# Changes to a minibinder against RuvC

The starting design was a helical minibinder of 92 residues, modelled against the crossover junction endodeoxyribonuclease RuvC from Chlorobium phaeovibrioides. Every structure and binding outcome here was predicted by computer rather than measured.

Target: MVVLGIDPGSLATGYGVVSGDGRESFRALSCGLIRLHPRKSHAVRVGEIYRELSELIGELKPDRVAIETAFVGKNVQSALKLGQVRGAIMALSFNSGVPIFEYAPREVKSAVTGRGGAAKEQVAFMVASMLSLSSVPKPFDVTDALGVALCDLLRCGGGQKERQTDMKGSGGGLCGWGDFVRASPDRVL

Starting design: GRDEKFEKFIENLEFYLKEIEKLFSLMSEEEKKLIKVGRDLLYENIKDFEKIAEKTGDYSYEAFLSRFGIMAFAAYYIFRIYLELLEKKKKQ

The predicted pose of the binder on its target:
């Protein structure tokens, strides 16, 4: 399963494309940042986001789009501009035949770190670990986008994918919870 | 105790974290930060489990894994850093 995660923002839009089984095997296929250029009109900037994400969808063919819910501040103009970016992403998802799902920041944090109030550094730490990255991606917009994609994978695939396998014999592919638990309860030490 | 596997998990976690701290002088600032973030996450999730278990009466290791199994990734990342540090020490 492949998920395109999106963190729309007022100055930049983060994206992350993740593949995984919803349990223990996750890979980043792409991630990055789409910056909004202030000298271009808002309409042009929205169009550029649409175009770049459309190219990404065409290349990586995600099964799902996951987007983080926006909180509206007191500035009406900023809220409207963010809403237009989000609307463009929703229209793109529809036009591409890819279902879109929304997650609150607290939901993403809870799914990825176990704690709805987690700090961004904690989300970034878990994102880097789950995707087996050699370093933590920057800026936080990128790890937030990857986090929402992972959240969708964990919510969607973990309970409902039925079962490919429980990764029972793939110890060579993952040095993780199974290996740590085996070392813990047994006399390996 | 109530569940020997959970208690052994805690004991082994504490053992590895103490062993990693012995390698502190070999850590980069980024590695020090990552170890701290991961350690804090692990202990906060353990405390959350203990609060839930106190209310439900279920201290089983299975209950812990079903709710907080995501913490395997935190432990895994810390363990990868530990192995890399051991390789650095062997090359001194």
């Amino acid at each position: 399963m492949v998920v395109l995660g999106i963190d729309p923002g007022s100055l930049a839009t983060g994206y992350g494309v993740v593949s995984g089984d919803g349990r223990e095997s996750f890979r980043a296929l792409s991630c990055g940042l789409i910056r909004l250029h202030p000298r271009k009109s808002h309409a042009v900037r929205v169009g550029e986001i649409y175009r770049e994400l459309s190219e990404l969808i065409g290349e990586l063919k995600p099964d799902r789009v996951a987007i983080e819910t926006a909180f509206v501040g007191k500035n009406v103009q900023s809220a409207l501009k963010l809403g237009q970016v989000r609307g463009a992403i929703m229209a793109l998802s529809f036009n591409s035949g890819v279902p879109i799902f929304e997650y609150a920041p607290r939901e993403v944090k809870s799914a990825v770190t176990g704690r709805g109030g987690a700090a961004k550094e904690q989300v970034a730490f878990m994102v880097a670990s789950m995707l087996s990255l050699s370093s933590v991606p920057k800026p936080f917009d990128v790890t937030d986008a990857l986090g929402v994609a992972l959240c969708d994978l964990l919510r969607c695939g973990g309970g409902q994918k039925e079962r490919q396998t429980d990764m029972k014999g793939s110890g060579g592919g993952l040095c993780g919870w199974g290996d740590f638990v085996r070392a813990s309860p047994d006399r390996v030490l | 105790g109530r569940d020997e596997k959970f208690e052994k998990f805690i004991e082994n976690l504490e053992f590895y974290l103490k062993e990693i701290e012995k390698l502190f002088s070999l850590m980069s600032e980024e590695e020090k930060k990552l170890i701290k973030v991961g350690r804090d996450l692990l202990y906060e999730n353990i405390k959350d489990f203990e609060k839930i278990a106190e209310k439900t009466g279920d201290y089983s290791y299975e209950a812990f894994l079903s709710r907080f199994g995501i913490m395997a990734f935190a432990a895994y990342y810390i363990f990868r850093i530990y192995l890399e540090l051991l390789e650095k020490k062997k090359k001194q």

The binder's helix 2 laid L34, V37 and L41 along the target helix carrying Q122, F125 and M126, while its E44 and D48 formed salt bridges with target R115. Helix 4 covered target F26 and the patch from F125 to M130. Helix 1 met W177 and F180 in the target's C-terminal tail. Each mutant was compared with the parent sequence, the best design up to that point.

## L to W at position 34, F to V at position 73

L34 lay against target F125; F73 touched target E24, F26, S129 and M130. Predicted binding was slightly stronger, and both changes were kept. W34 added target A124 and V136, while V73 reached only S129 and F180. Tryptophan's broad ring may have outweighed the lost phenylalanine.

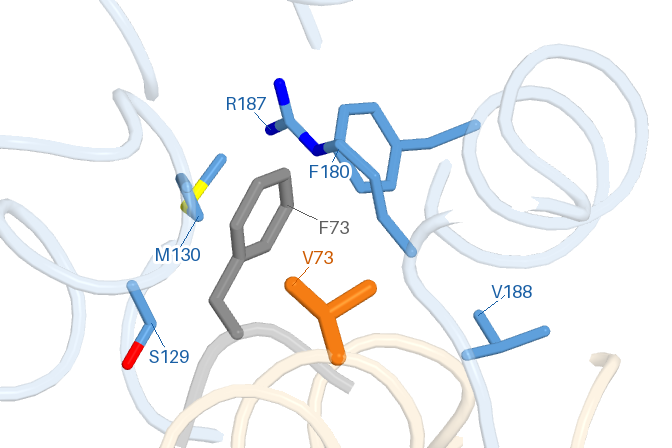
F to V at position 73 near target S129, M130 and F180, with the old side chain gray, the new orange and target residues blue. The close-ups each come from a single predicted structure, whose polar contacts are dashed; the description keeps to bonds found in a majority of the models.

## G to P at position 69, V to F at 73, F to R at 79

On helix 4, G69 grazed target W177 and V181, V73 met S129 and F180, and F79 met L189. The prediction hardly moved, so the parent sequence stayed. F73 regained target F26 and M130, but R79 approached target R187, where repulsion may have offset that packing.

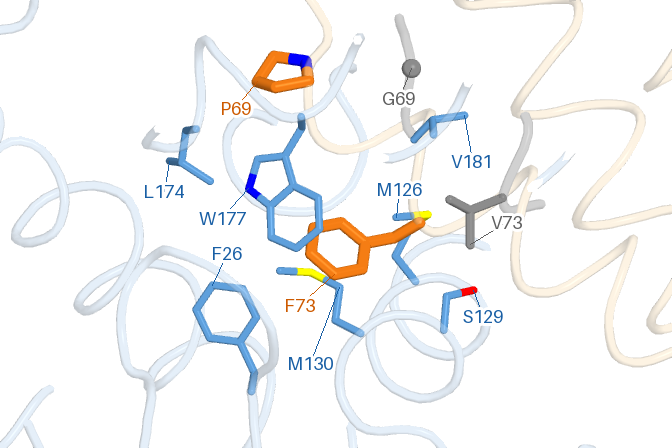
V to F at position 73 and G to P at 69, with target F26, M130 and L174.

## W to L at position 34, Y to D at position 76

W34 covered target A124, F125 and V136; Y76, on helix 4, lay along target D186 to V188. This mutant came out behind in the prediction. Leucine lost A124, and D76 met target L174 and W177. Reduced nonpolar coverage at either position could explain it.

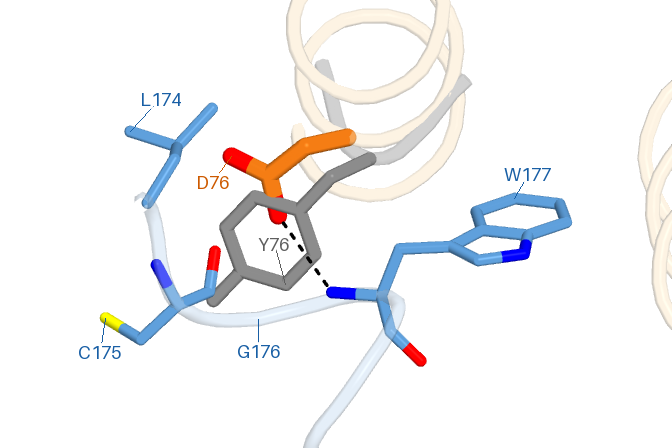
Y to D at position 76, with target L174 and W177.

## G to P at position 69, F to R at position 79

G69 skimmed the target's tail, and F79 rested on its L189. Predicted binding was essentially unchanged. P69 now met target G169 and W177, and R79 met F180, suggesting that these tail contacts were interchangeable.

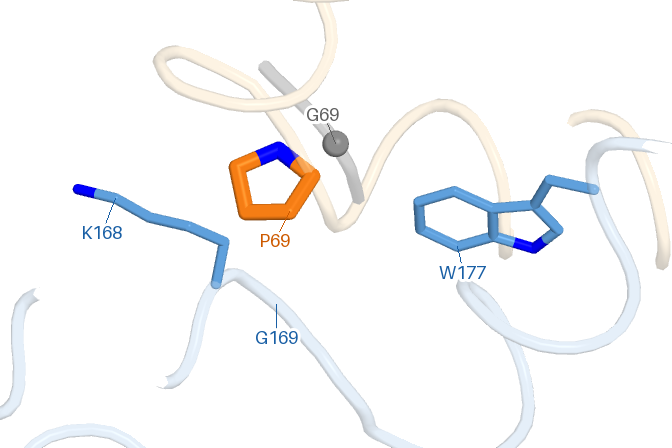
G to P at position 69, with target G169 and W177.

## W to N at position 34, I to T at position 70

W34 spanned target A124, F125 and V136; I70, on helix 4, touched target M126, M130 and W177. Predicted binding was weaker. N34 retained only F125, and T70 only W177. The smaller, polar pair probably covered these hydrophobic surfaces poorly.

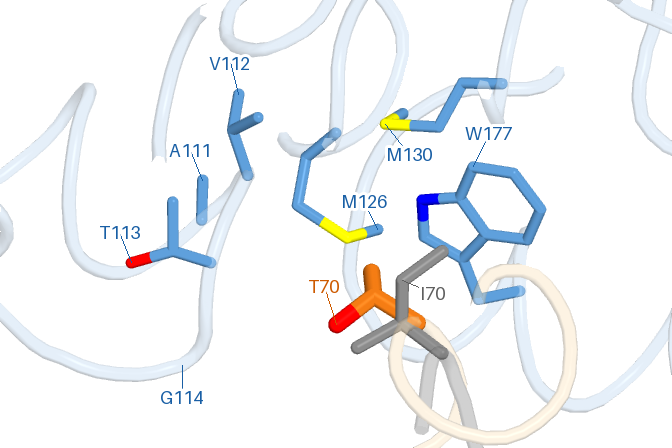
I to T at position 70, with target M126, M130 and W177.

## K to D at position 55, V to F at position 73

K55, on helix 2, had no lasting target partner; V73 touched target S129 and F180. The prediction put this mutant behind. F73 recovered target F26 and M130, and D55 remained unengaged. The binder shifted and lost packing at positions 34 and 70, but the cause was unclear.

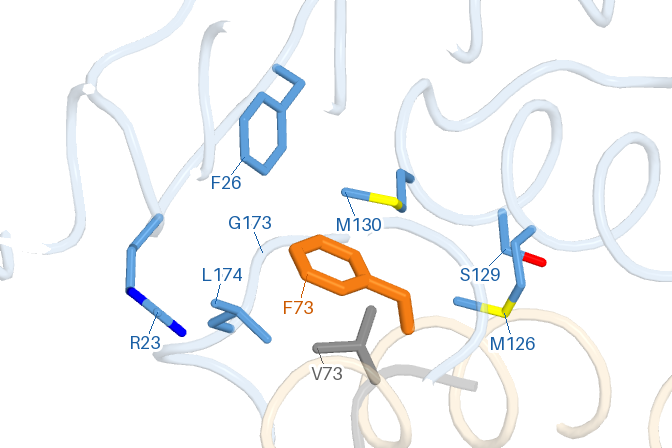
V to F at position 73, with target F26, S129 and M130.

## V to F at position 73, Y to N at position 76

V73 sat against target S129 and F180, and Y76 hydrogen-bonded to the backbone of target D186. The mutant came out ahead in the prediction and became the parent sequence. F73 contacted target F26, S129 and M130, while N76 merely brushed F180. An aromatic ring plausibly suited that patch, but F73 had brought no gain in other combinations, so N76 may have mattered too.

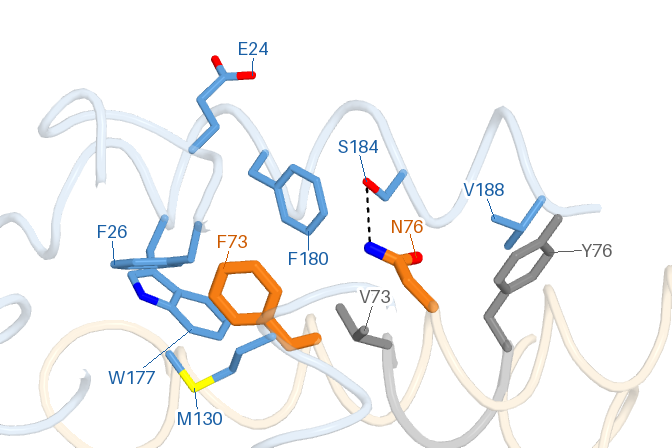
V to F at position 73 and Y to N at 76, with target F26, M130 and F180.

## V to I at position 37, G to P at position 69

V37 touched target E121, Q122 and F125; G69 grazed target W177. Predicted binding held level, and neither change was kept. I37 had the same partners and P69 no steady ones, so the extra bulk apparently added little.

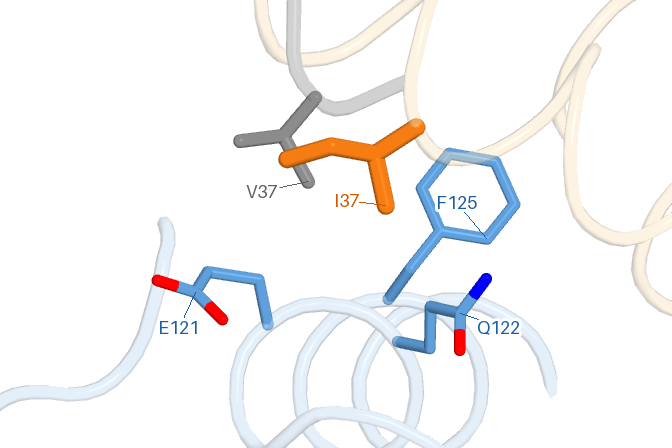
V to I at position 37, with target E121, Q122 and F125.

## G to L at position 38, F to L at position 79

G38, on helix 2, scarcely reached target F125, and F79 lay on target V188. The prediction was about even. L38 found target M126, and L79 found W177 and F180, but lost contacts at binder positions 34 and 37 may have cancelled any benefit.

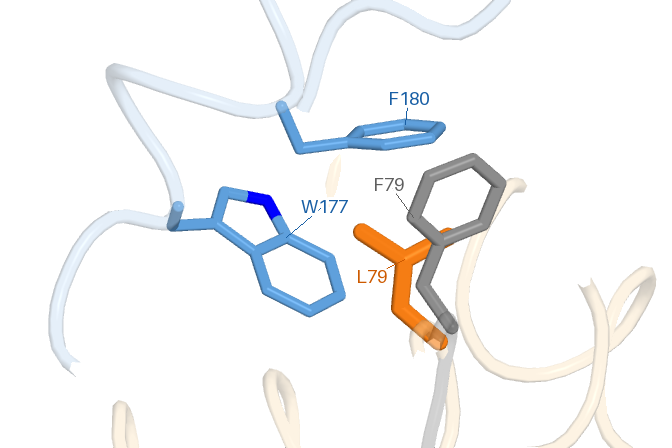
F to L at position 79, with target W177 and F180.

## L to N at position 41, F to Y at position 73

L41 touched target T113, Q122 and M126; F73 occupied the target's F26 patch. Little changed in predicted binding. N41 lost M126 but hydrogen-bonded to the target backbone at T113, as Y73 did at R23 and E24. Polar bonds perhaps compensated for lost packing.

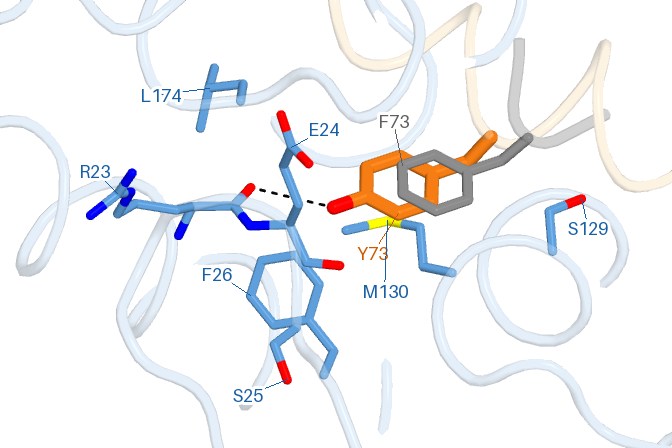
F to Y at position 73, with target R23, E24 and F26.

## G to I at position 69, I to V at 70, F to M at 79

G69 brushed target W177, I70 met L154, and F79 met V188. Predicted binding was far weaker. I69 contacted target Q164, V70 moved to T113 and M126, and M79 to F180 and S184. Branched isoleucine replacing glycine may have displaced the binder, whose E44 lost its hydrogen bond to target Q122, though no change was tested alone.

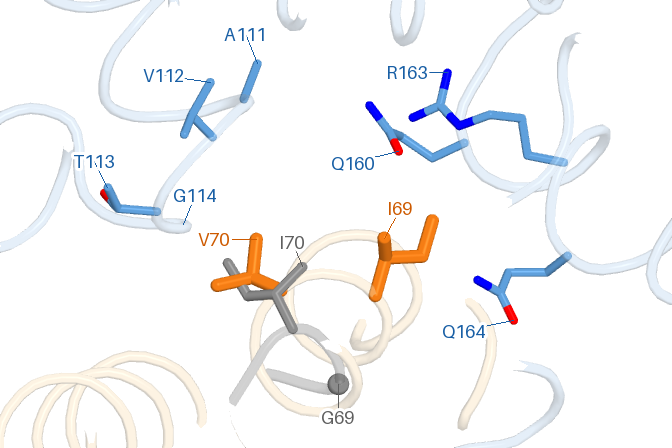
I to V at position 70 and G to I at 69, with target T113 and Q164.

## G to P at position 69, I to T at 70, F to R at 79

Again, G69 started near target W177, I70 on L154 and F79 on V188. Predicted binding was stronger, and all three changes entered the parent sequence. T70 hydrogen-bonded to the backbone of target V112 and nestled against V112, M130 and L154; P69 and R79 had no stable partners. Threonine's hydroxyl and methyl plausibly suited this mixed site. However, T70 had lacked that bond alongside N34, so the gain belonged to the combination.

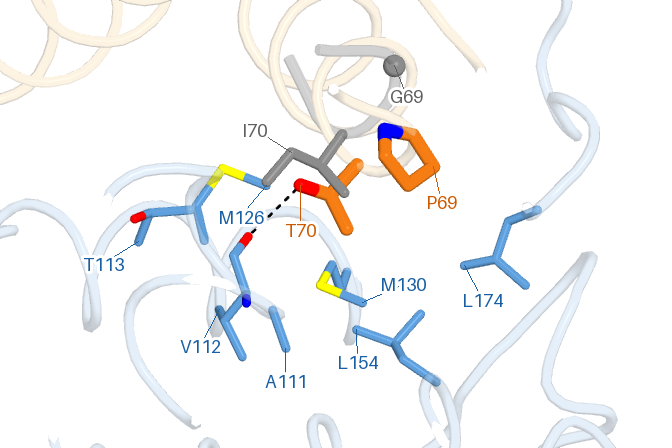
I to T at position 70 and G to P at 69, with target V112, M130 and L154.

## D to Q at position 48, F to M at position 73

D48 formed a salt bridge with target R115; F73 touched target F26, S129 and M130. The mutant drew level in the prediction. Q48 hydrogen-bonded to R115 and M73 kept F26 and M130, so each apparently filled much of the old role.

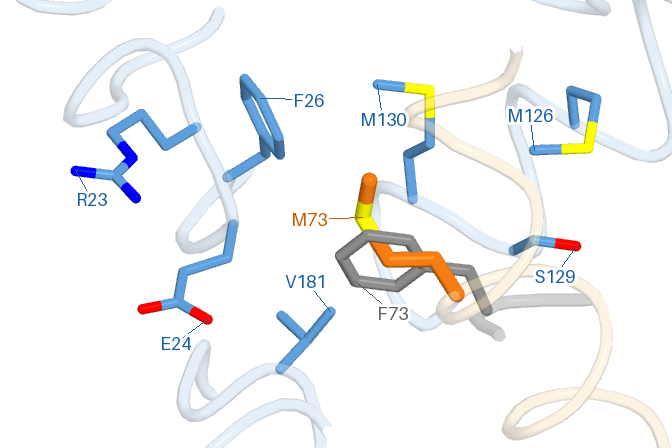
F to M at position 73, with target F26, M130 and V181.

## F to Y at position 73, Y to F at position 77

F73 lay on the target's F26 patch, and Y77, a turn along helix 4, on target F125, A128 and S129. Predicted binding stayed similar. Y73 added a hydrogen bond to the backbone of target R23. F77 kept the same partners, suggesting that the ring mattered more than the hydroxyl.

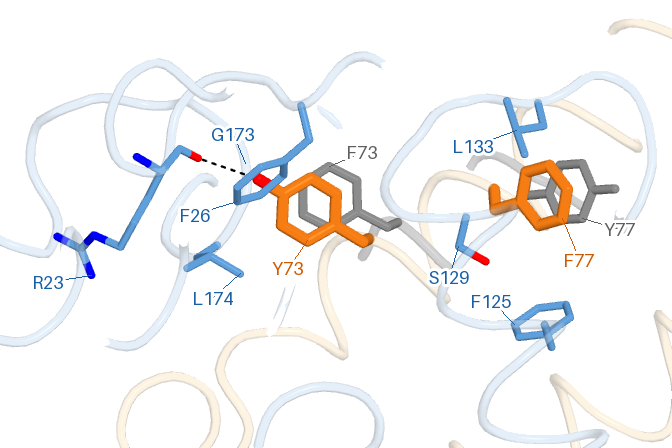
F to Y at position 73 and Y to F at 77, with target R23, F26 and F125.

## D to R at position 48, R to T at position 67

D48 paired with target R115, while R67, on helix 3, grazed target G114. The prediction showed no clear difference. T67 made no steady contact, and R48 lay against R115 despite their like charges. The contacts did not explain this tolerance.

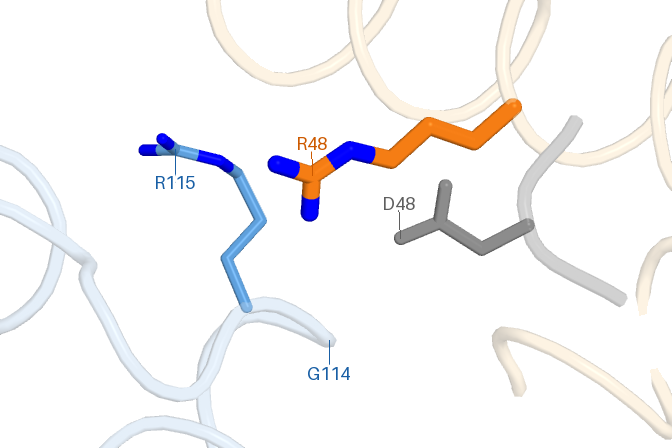
D to R at position 48, with target G114 and R115.

## F to Y at position 73, Y to F at 77, R to K at 79

F73 and Y77 both touched target S129; R79 had no regular partner. Predicted binding was probably weaker. K79 engaged target L174, C175 and W177, while binder L41 and N45 lost target R115. Since the aromatic changes alone had been neutral, lysine may have drawn the binder into a poorer position.

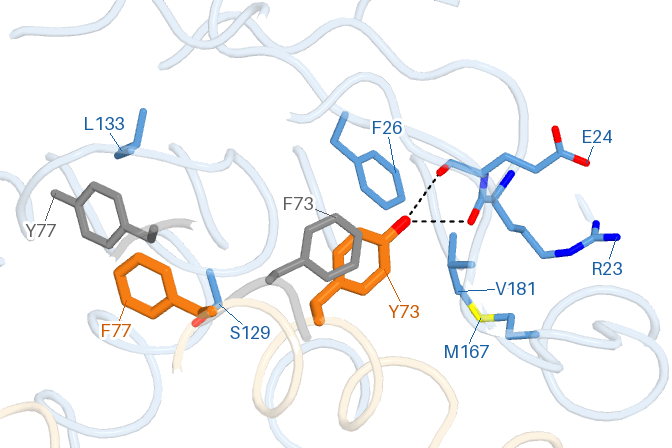
F to Y at position 73 and Y to F at 77, with target E24, F26 and S129.

## K to A at position 8, F to Y at 73, A to F at 75

K8, on helix 1, and A75, on helix 4, lacked persistent target contacts; F73 covered the target's F26 patch. Predicted binding was about the same. Y73 hydrogen-bonded to the backbone of target E24, while A8 and F75 stayed unengaged, which likely made them unimportant.

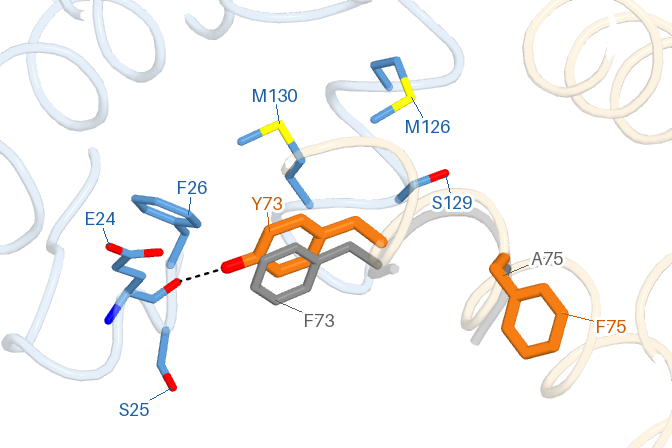
F to Y at position 73 and A to F at 75, with target E24, F26 and M130.

## The final design and what the target favored

The best design came out far ahead of the start in the prediction. It carried L to W at position 34, G to P at 69, I to T at 70, Y to N at 76 and F to R at 79.

Final design: GRDEKFEKFIENLEFYLKEIEKLFSLMSEEEKKWIKVGRDLLYENIKDFEKIAEKTGDYSYEAFLSRFPTMAFAANYIRRIYLELLEKKKKQ

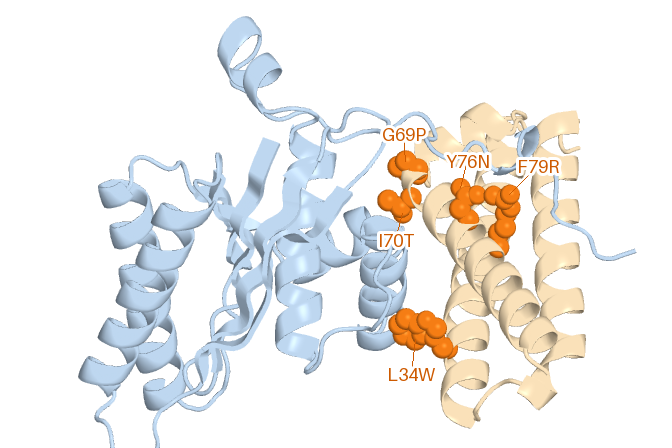
The final complex, with the target pale blue, the binder pale orange and side chains differing from the start as orange spheres.

The predictions favored an interface carried by binder helices 2 and 4. Around target F125 and M126, this meant a large aromatic at 34, aliphatic side chains at 37 and 41, methionine at 71 and a ring at 77, although asparagine was tolerated at 41. At 73, phenylalanine, tyrosine or methionine could cover target F26 and M130. Threonine at 70 reached the backbone of target V112 and was favored in company with P69, N76 and R79. Polar E44, N45 and D48 surrounded target R115, though the charge at 48 appeared dispensable.

The predictions disfavored combinations containing a smaller residue at 34, aspartate at 55 or 76, or I69 with V70 and M79, and probably lysine at 79. Contacts with the target's tail varied from mutant to mutant and offered no dependable predicted gain.